User: An arginine sits in a loop at one end of a site on FraH, a cyanobacterial protein. What does an antibody Fv need to bind there?
Target: MEMPQGLEIIHIGKPNEQIPPDLDVSGLPDADVVSRIHADIRNEAGIFYIEDVGSSNGTYINYNALSPGNRHRLRPGDRISLGKGDLVTFIFQLS
Starting Fv: VH: EVKLLESGPGLVAPSESLSITCTISGFPIAKLAVSWIRQPPGKGLEWLGVIWTDGDTDFNSLFKSRLSITRDNSKSQVFLEMDSLQTDDTAMYYCAKQYYAGILDYWGQGTSVTVSS VL: EIVMTQSPKFMSTSIGDRVNITCKATQNVYRYVTWYQQKPGQSPQALIFLAALRHTGVPARFTGSGSGTDFTLTINNVKSEDLADYFCLQSASSSETFGSGTKLEIK

Predicted structure:
């Protein structure tokens, strides 16, 4: 059995001096609900997880709030919302 | 006012198994990821593993073959089991609550385990 | 396994001093480093998370810096209550690892 090697972390949020985002949502309508340091996607050996890293308005996966300190294993088609109300939403996909 | 309390056997003979219970109050356990950490006397901290809210686990690779972590949400309890104890497994054992970004923000007071014949 | 090499192992300092404690990772851990303080007889408490963000209630004299493989905890204006052991923890990998620890004594 062969497993991918590596660890990659993608920061989601808005520009700031401490933890600049890799996925910058500041140009989107309703980005005000998104924290500057909002969520991270971790790729560990081909397995993707998302975690909330201290957002003010929460992170929602398929309309369910992601609990602080927990993670969610992402699958293609998962709906990721930054803040309540489906205002800033992404669909996770693998190419 | 989250509180975590470890309860363990105190003394264990070499080659036997360890079982420690972490009892959580003041927060819904179904929403918590819980980690286990130990500290041998006079030494540093060793991260052992975590149990996530869905029951999935990750372990320190050095201990993985000997560890099991389970949870019982109806009792507000998380359990650590470790097999094949040796004297160098003597330590203070802690459970801790995870928070954003993997912070361990609330720790139990620890329970002392001595492995001795 | 990601090894966190922490230095110094032991440091003796005076009230009012500035102290730097370092951790070096064997591979990129991004910003997933948390610093913990353990006072004598107590459980550890979080100081700094994501390498540089202060946990709630932590005095501003504690600062963190670094990313990737090299991380520093700085204690400015050391006070008598800072007598403790300090540990870094990497949580970038699913197998998390603590640094070996730094004992800080106050003269």
């Amino acid at each position: 059995m062969e497993m991918p090697q590596g660890l990659e972390i993608i920061h989601i949020g808005k520009p700031n001096e401490q933890i600049p985002p890799d996925l910058d949502v500041s140009g989107l309508p309703d980005a005000d609900v998104v924290s500057r340091i909002h969520a991270d996607i971790r790729n560990e050996a081909g397995i993707f997880y998302i975690e909330d890293v201290g957002s003010s308005n929460g992170t929602y996966i398929n309309y369910n709030a992601l609990s602080p300190g927990n993670r969610h294993r992402l699958r293609p088609g998962d709906r990721i919302s930054l803040g309540k109300g489906d205002l800033v939403t992404f669909i996770f996909q693998l190419s | 006012e989250v509180k975590l309390l470890e309860s363990g056997p105190g003394l264990v003979a070499p080659s036997e198994s360890l079982s420690i219970t972490c009892t959580i109050s003041g927060f819904p356990i179904a929403k918590l990821a819980v980690s286990w950490i130990r500290q041998p006397p006079g030494k540093g901290l060793e991260w052992l593993g975590v149990i996530w809210t869905d029951g999935d686990t990750d372990f320190n690779s050095l201990f993985k073959s000997r560890l099991s972590i389970t949870r019982d949400n109806s009792k507000s309890q998380v359990f650590l089991e470790m097999d094949s104890l040796q004297t160098d497994d003597t330590a203070m054992y802690y459970c801790a609550k995870q928070y954003y970004a993997g912070i361990l923000d609330y720790w139990g007071q620890g329970t002392s385990v001595t492995v001795s014949s | 396994e990601i090894v966190m090499t922490q230095s110094p192992k032991f440091m003796s300092t005076s009230i009012g001093d500035r102290v730097n404690i370092t951790c070096k990772a064997t591979q990129n851990v991004y910003r997933y480093v948390t610093w913990y303080q353990q006072k004598p007889g107590q459980s550890p408490q979080a100081l700094i998370f994501l390498a540089a963000l202060r946990h709630t209630g932590v005095p501003a004299r504690f600062t963190g810096s670094g990313s990737g493989t090299d991380f520093t905890l700085t204690i400015n204006n050391v006070k008598s209550e800072d007598l403790a052991d300090y540990f870094c923890l990497q949580s970038a990998s699913s197998s998390e690892t603590f640094g070996s620890g730094t004992k800080l004594e106050i003269k």

Advisor: That arginine, R71, forms salt bridges with HC D56 and HC D58. HC and LC mark the binder's heavy and light chains, each numbered sequentially; unprefixed residues are the target's. All structures and binding effects here are computed, and only experiments could confirm them.

User: Does LC Y30->R + LC Y32->F reduce binding?

Advisor: Yes, the predicted loss is large. In CDR-L1, LC Y30 lies against L7, E8 and I9 and hydrogen-bonds to the L7 backbone, while LC Y32 touches I9 and hydrogen-bonds to D40 and E51. The variant cannot be placed reliably, and neither mutation can be singled out.

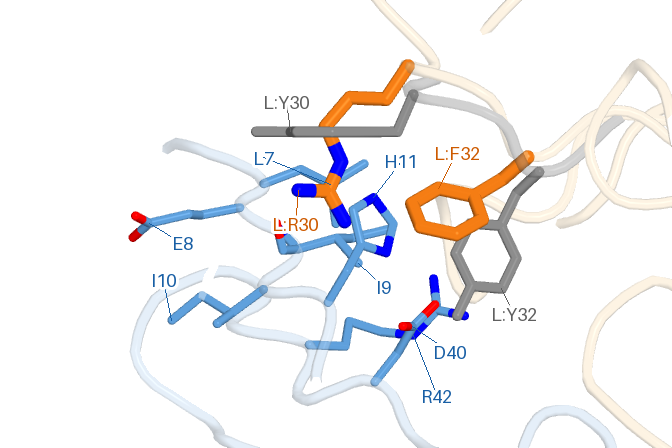
LC Y30->R + LC Y32->F overlaid on the earlier pose near L7, I9 and D40, with old side chains gray, new ones orange and target residues blue. These views use one predicted model apiece and draw its polar contacts as dashes; the discussion ignores those that don't recur across predictions.

User: Suppose HC D56->V were introduced. What would happen to binding?

Advisor: It is predicted to weaken. This CDR-H2 aspartate pairs with R71, whereas valine makes no lasting contact, so the missing charge is the likely cause.

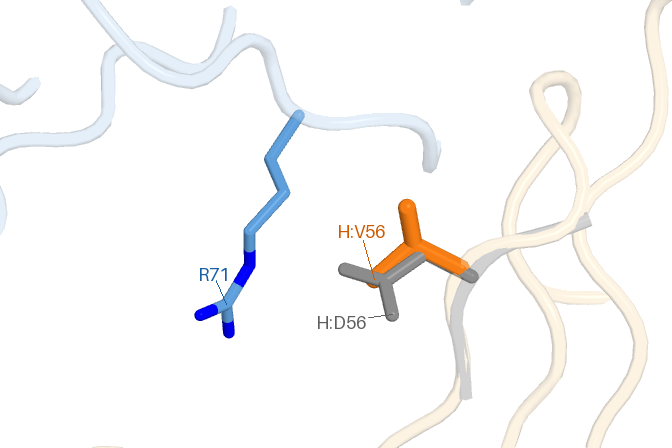
HC D56->V beside R71.

User: Can you tell me whether LC Y30->I improves or worsens binding?

Advisor: Worsens it sharply, in the prediction. No dependable pose remains, which suggests that branched isoleucine cannot replace a flat ring along L7, E8 and I9.

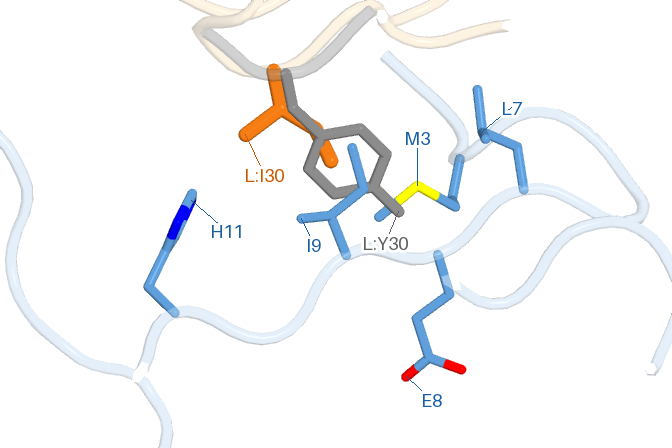
LC Y30->I beside L7, E8 and I9.

User: Does LC R31->Y + LC A52->V reduce binding?

Advisor: No, predicted binding increases, making this the running best. LC Y31 loses arginine's hydrogen bond to H11 but still rests against H11 and I19. In CDR-L2, alanine only grazes Q18, whereas valine packs against Q18 and I19; LC L50 also gains contact with V53. Better nonpolar cover around I19 may explain the pair's advantage.

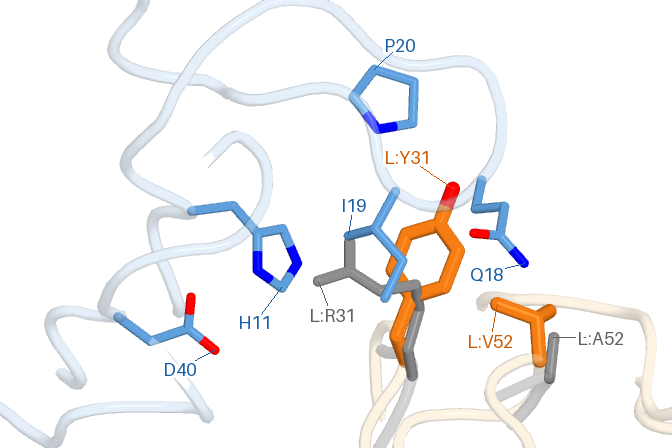
LC R31->Y + LC A52->V around H11, Q18 and I19.

User: Suppose HC W52->E + HC D56->I were added. What would happen?

Advisor: Binding is expected to fall steeply. The CDR-H2 tryptophan covers N70 and R71, but glutamate reaches only N70, and isoleucine forfeits its position's salt bridge. The pose shifts, and HC D58 also loses R71. Releasing that arginine probably matters.

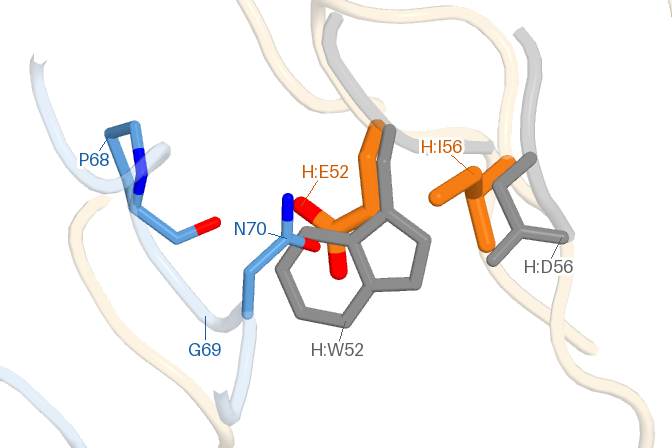
HC W52->E + HC D56->I near P68, G69 and N70, with the old binder overlaid on the new pose.

User: Does HC A33->G + LC Y30->F improve or worsen binding?

Advisor: Neither; the prediction looks neutral, so the running best stands. HC position 33, in CDR-H1, only brushes the target either way. Phenylalanine loses the L7 hydrogen bond but stays against E8 and I9, suggesting that the ring matters more than the hydroxyl.

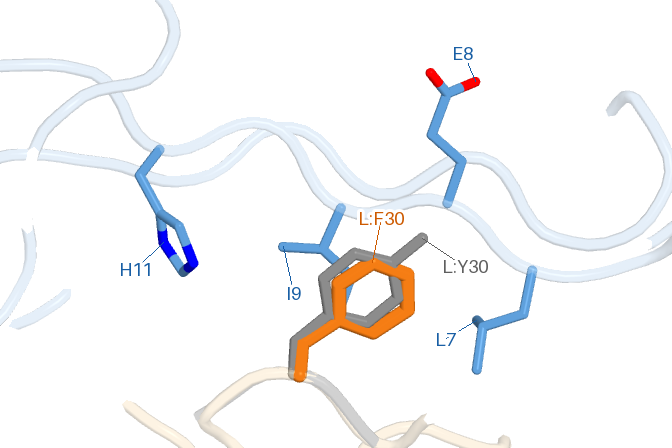
LC Y30->F beside L7, E8 and I9.

User: Does LC V52->L + LC S94->G reduce binding?

Advisor: Yes, it reduces predicted binding. Leucine keeps Q18 but loses I19, and glycine in CDR-L3 gives up serine's hydrogen bonds to E44. The CDR-L1 bonds to L7 and E51 disappear too. Either mutation could be responsible.

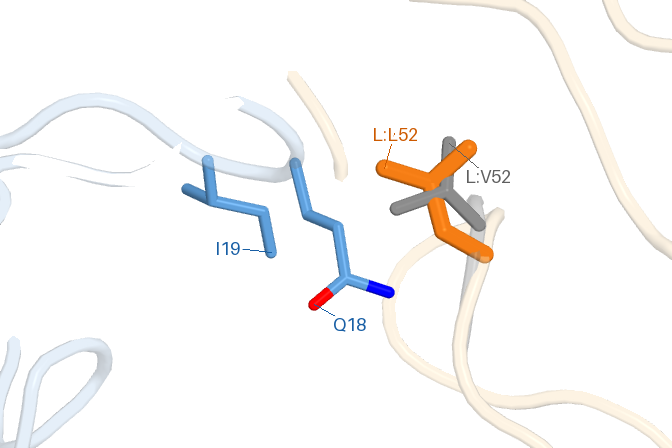
LC V52->L beside Q18 and I19.

User: Suppose HC Y100->Q were introduced. How would binding respond?

Advisor: It is predicted to weaken greatly. This CDR-H3 tyrosine packs against D52, V53, G54 and P68, and with glutamine no reliable pose emerges. A small polar amide presumably cannot supply that broad surface.

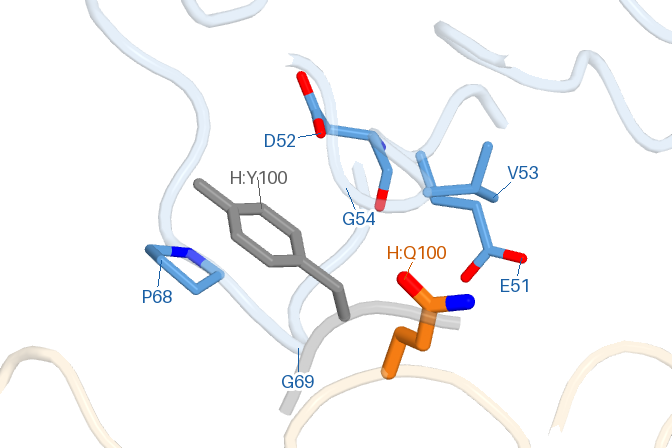
HC Y100->Q overlaid on the earlier pose near D52, V53, G54 and P68.

User: Can you tell me whether LC S93->D + LC S94->L helps or hurts?

Advisor: It hurts predicted binding. LC position 93 makes little contact before or after, while leucine lies against E44 without serine's hydrogen bonds. That carboxylate seems to prefer a polar partner, and may also repel the added aspartate.

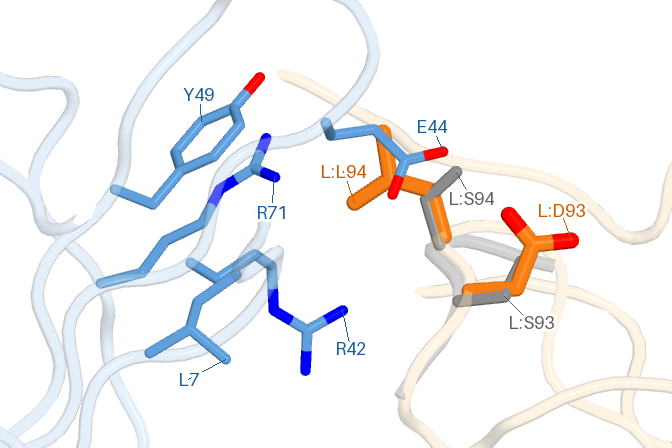
LC S93->D + LC S94->L near R42 and E44.

User: Does HC K31->E reduce binding?

Advisor: No, computed binding increases, and this becomes the running best. Both side chains merely skim S67 and P68 from CDR-H1, so the contacts do not explain the gain.

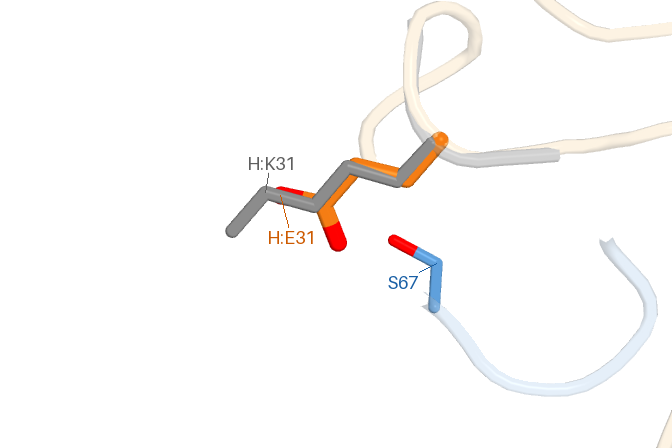
HC K31->E near S67.

User: Suppose HC Y99->N + LC A92->T were added. What would follow?

Advisor: Much weaker predicted binding. In CDR-H3, tyrosine rests on P68, which asparagine hardly reaches. LC T92 keeps alanine's backbone hydrogen bond to R42. Lost ring-on-proline packing is a plausible cause, though neither mutation is tested alone.

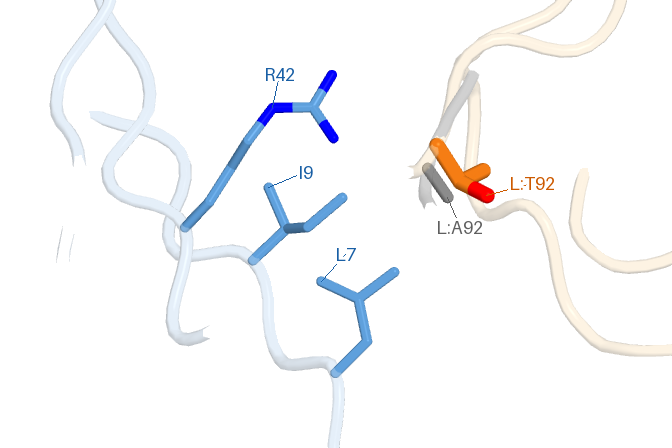
LC A92->T near L7, I9 and R42.

User: Does LC Y31->I + LC S91->D improve or worsen binding?

Advisor: Worsens it greatly, as modelled. Isoleucine keeps H11 and I19, and aspartate turns a glancing contact with R42 into a salt bridge and backbone hydrogen bond. However, HC D56 loses its bridge to R71, and LC Y32 and LC A92 lose hydrogen bonds to E51 and R42 respectively. Those losses may outweigh the gain.

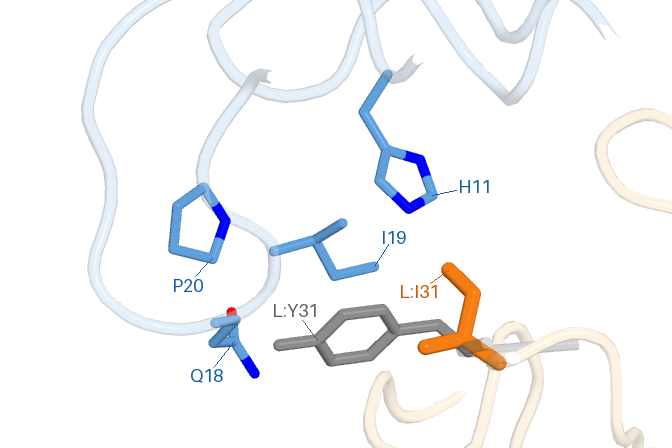
LC Y31->I beside H11 and I19.

User: Does HC D58->Y + HC Y100->N reduce binding?

Advisor: Yes, predicted binding drops severely, leaving no trustworthy pose. The variant removes both an acidic partner of R71 and the ring against V53 and P68; both losses could contribute.

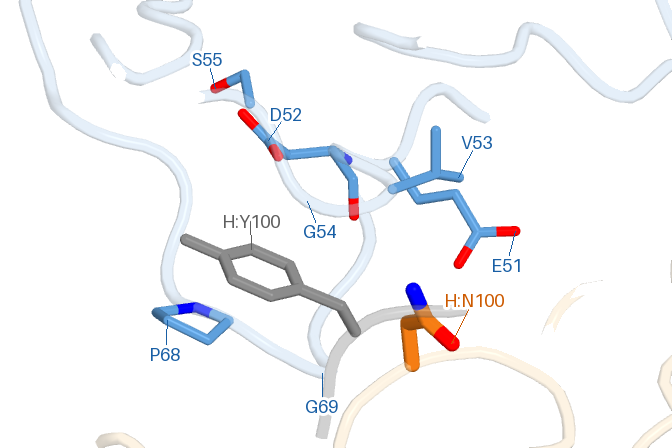
HC Y100->N overlaid on the earlier pose near V53, G54 and P68.

User: Suppose HC Y100->W + LC Y32->F were introduced. What then?

Advisor: Binding is expected to be far weaker, again without a reliable pose. Tryptophan may be too bulky for the tyrosine's place, and phenylalanine lacks the hydroxyl that bonds to D40 and E51. Their effects cannot be separated.

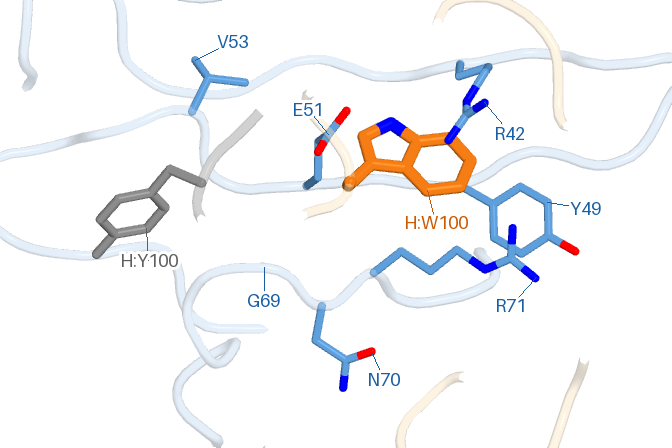
HC Y100->W overlaid on the earlier pose near E51, V53 and G69.

User: Can you tell me whether HC W52->F + LC Y32->R improves or worsens binding?

Advisor: Improves it, by prediction, giving a new running best. Phenylalanine preserves the packing against N70 and R71. Arginine stays against I9 and replaces tyrosine's hydrogen bonds with salt bridges to D40 and E51, while HC E31 gains a backbone hydrogen bond to N70. Matching the acidic patch plausibly helps, but the credit belongs to the pair.

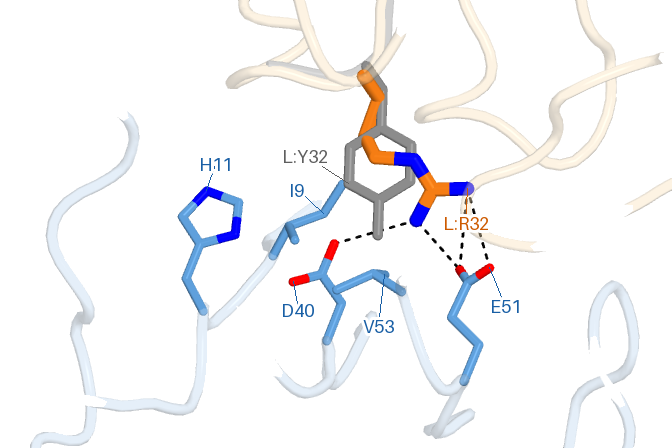
LC Y32->R beside I9, D40 and E51.

User: Does HC Y100->K + LC E96->R reduce binding?

Advisor: No, predicted binding holds, and the running best is unchanged. Lysine retains only V53 among tyrosine's contacts, and LC position 96, in CDR-L3, has no persistent contact either way. The contacts leave this tolerance unexplained.

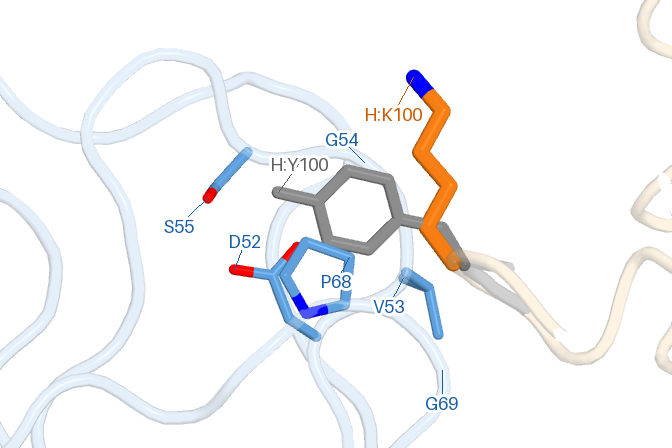
HC Y100->K near V53, G54 and P68.

User: Which design is best overall?

Advisor: The one carrying HC K31->E + HC W52->F + LC R31->Y + LC Y32->R + LC A52->V. Its predicted binding is far better than the starting design's, and its interface is confidently modelled.
Final Fv: VH: EVKLLESGPGLVAPSESLSITCTISGFPIAELAVSWIRQPPGKGLEWLGVIFTDGDTDFNSLFKSRLSITRDNSKSQVFLEMDSLQTDDTAMYYCAKQYYAGILDYWGQGTSVTVSS VL: EIVMTQSPKFMSTSIGDRVNITCKATQNVYYRVTWYQQKPGQSPQALIFLAVLRHTGVPARFTGSGSGTDFTLTINNVKSEDLADYFCLQSASSSETFGSGTKLEIK

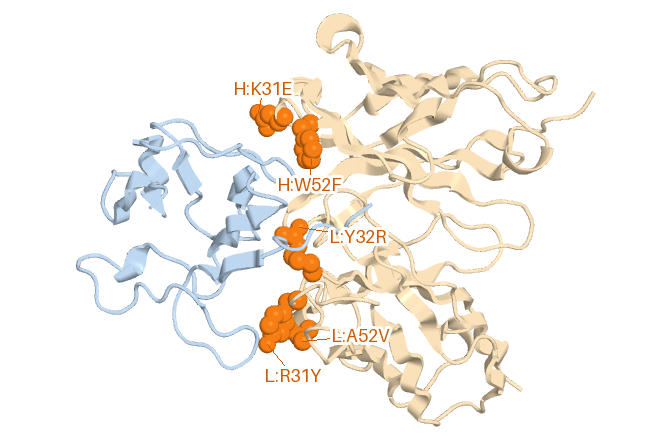
The final complex, with the target pale blue, the binder pale orange and side chains that differ from the start as orange spheres.

User: What does this target want from a binder?

Advisor: On the heavy chain, the predictions favor acids at HC 56 and HC 58 facing R71, an aromatic ring at HC 52 over N70 and R71, and tyrosines at HC 99 and HC 100 around P68. Glutamate is favored at HC 31, for unclear reasons.

On the light chain, they favor an aromatic ring at LC 30 along E8 and I9, arginine at LC 32 facing D40 and E51, tyrosine at LC 31 with valine at LC 52 around I19, and serine at LC 94 for E44. Several of these preferences rest on paired mutations.

They disfavor nonpolar replacements for the polar partners of R71, D40, E51 and E44, isoleucine at LC 30, and amide side chains in place of the CDR-H3 tyrosines. Nor do they favor a new salt bridge when it comes with the loss of established bonds elsewhere.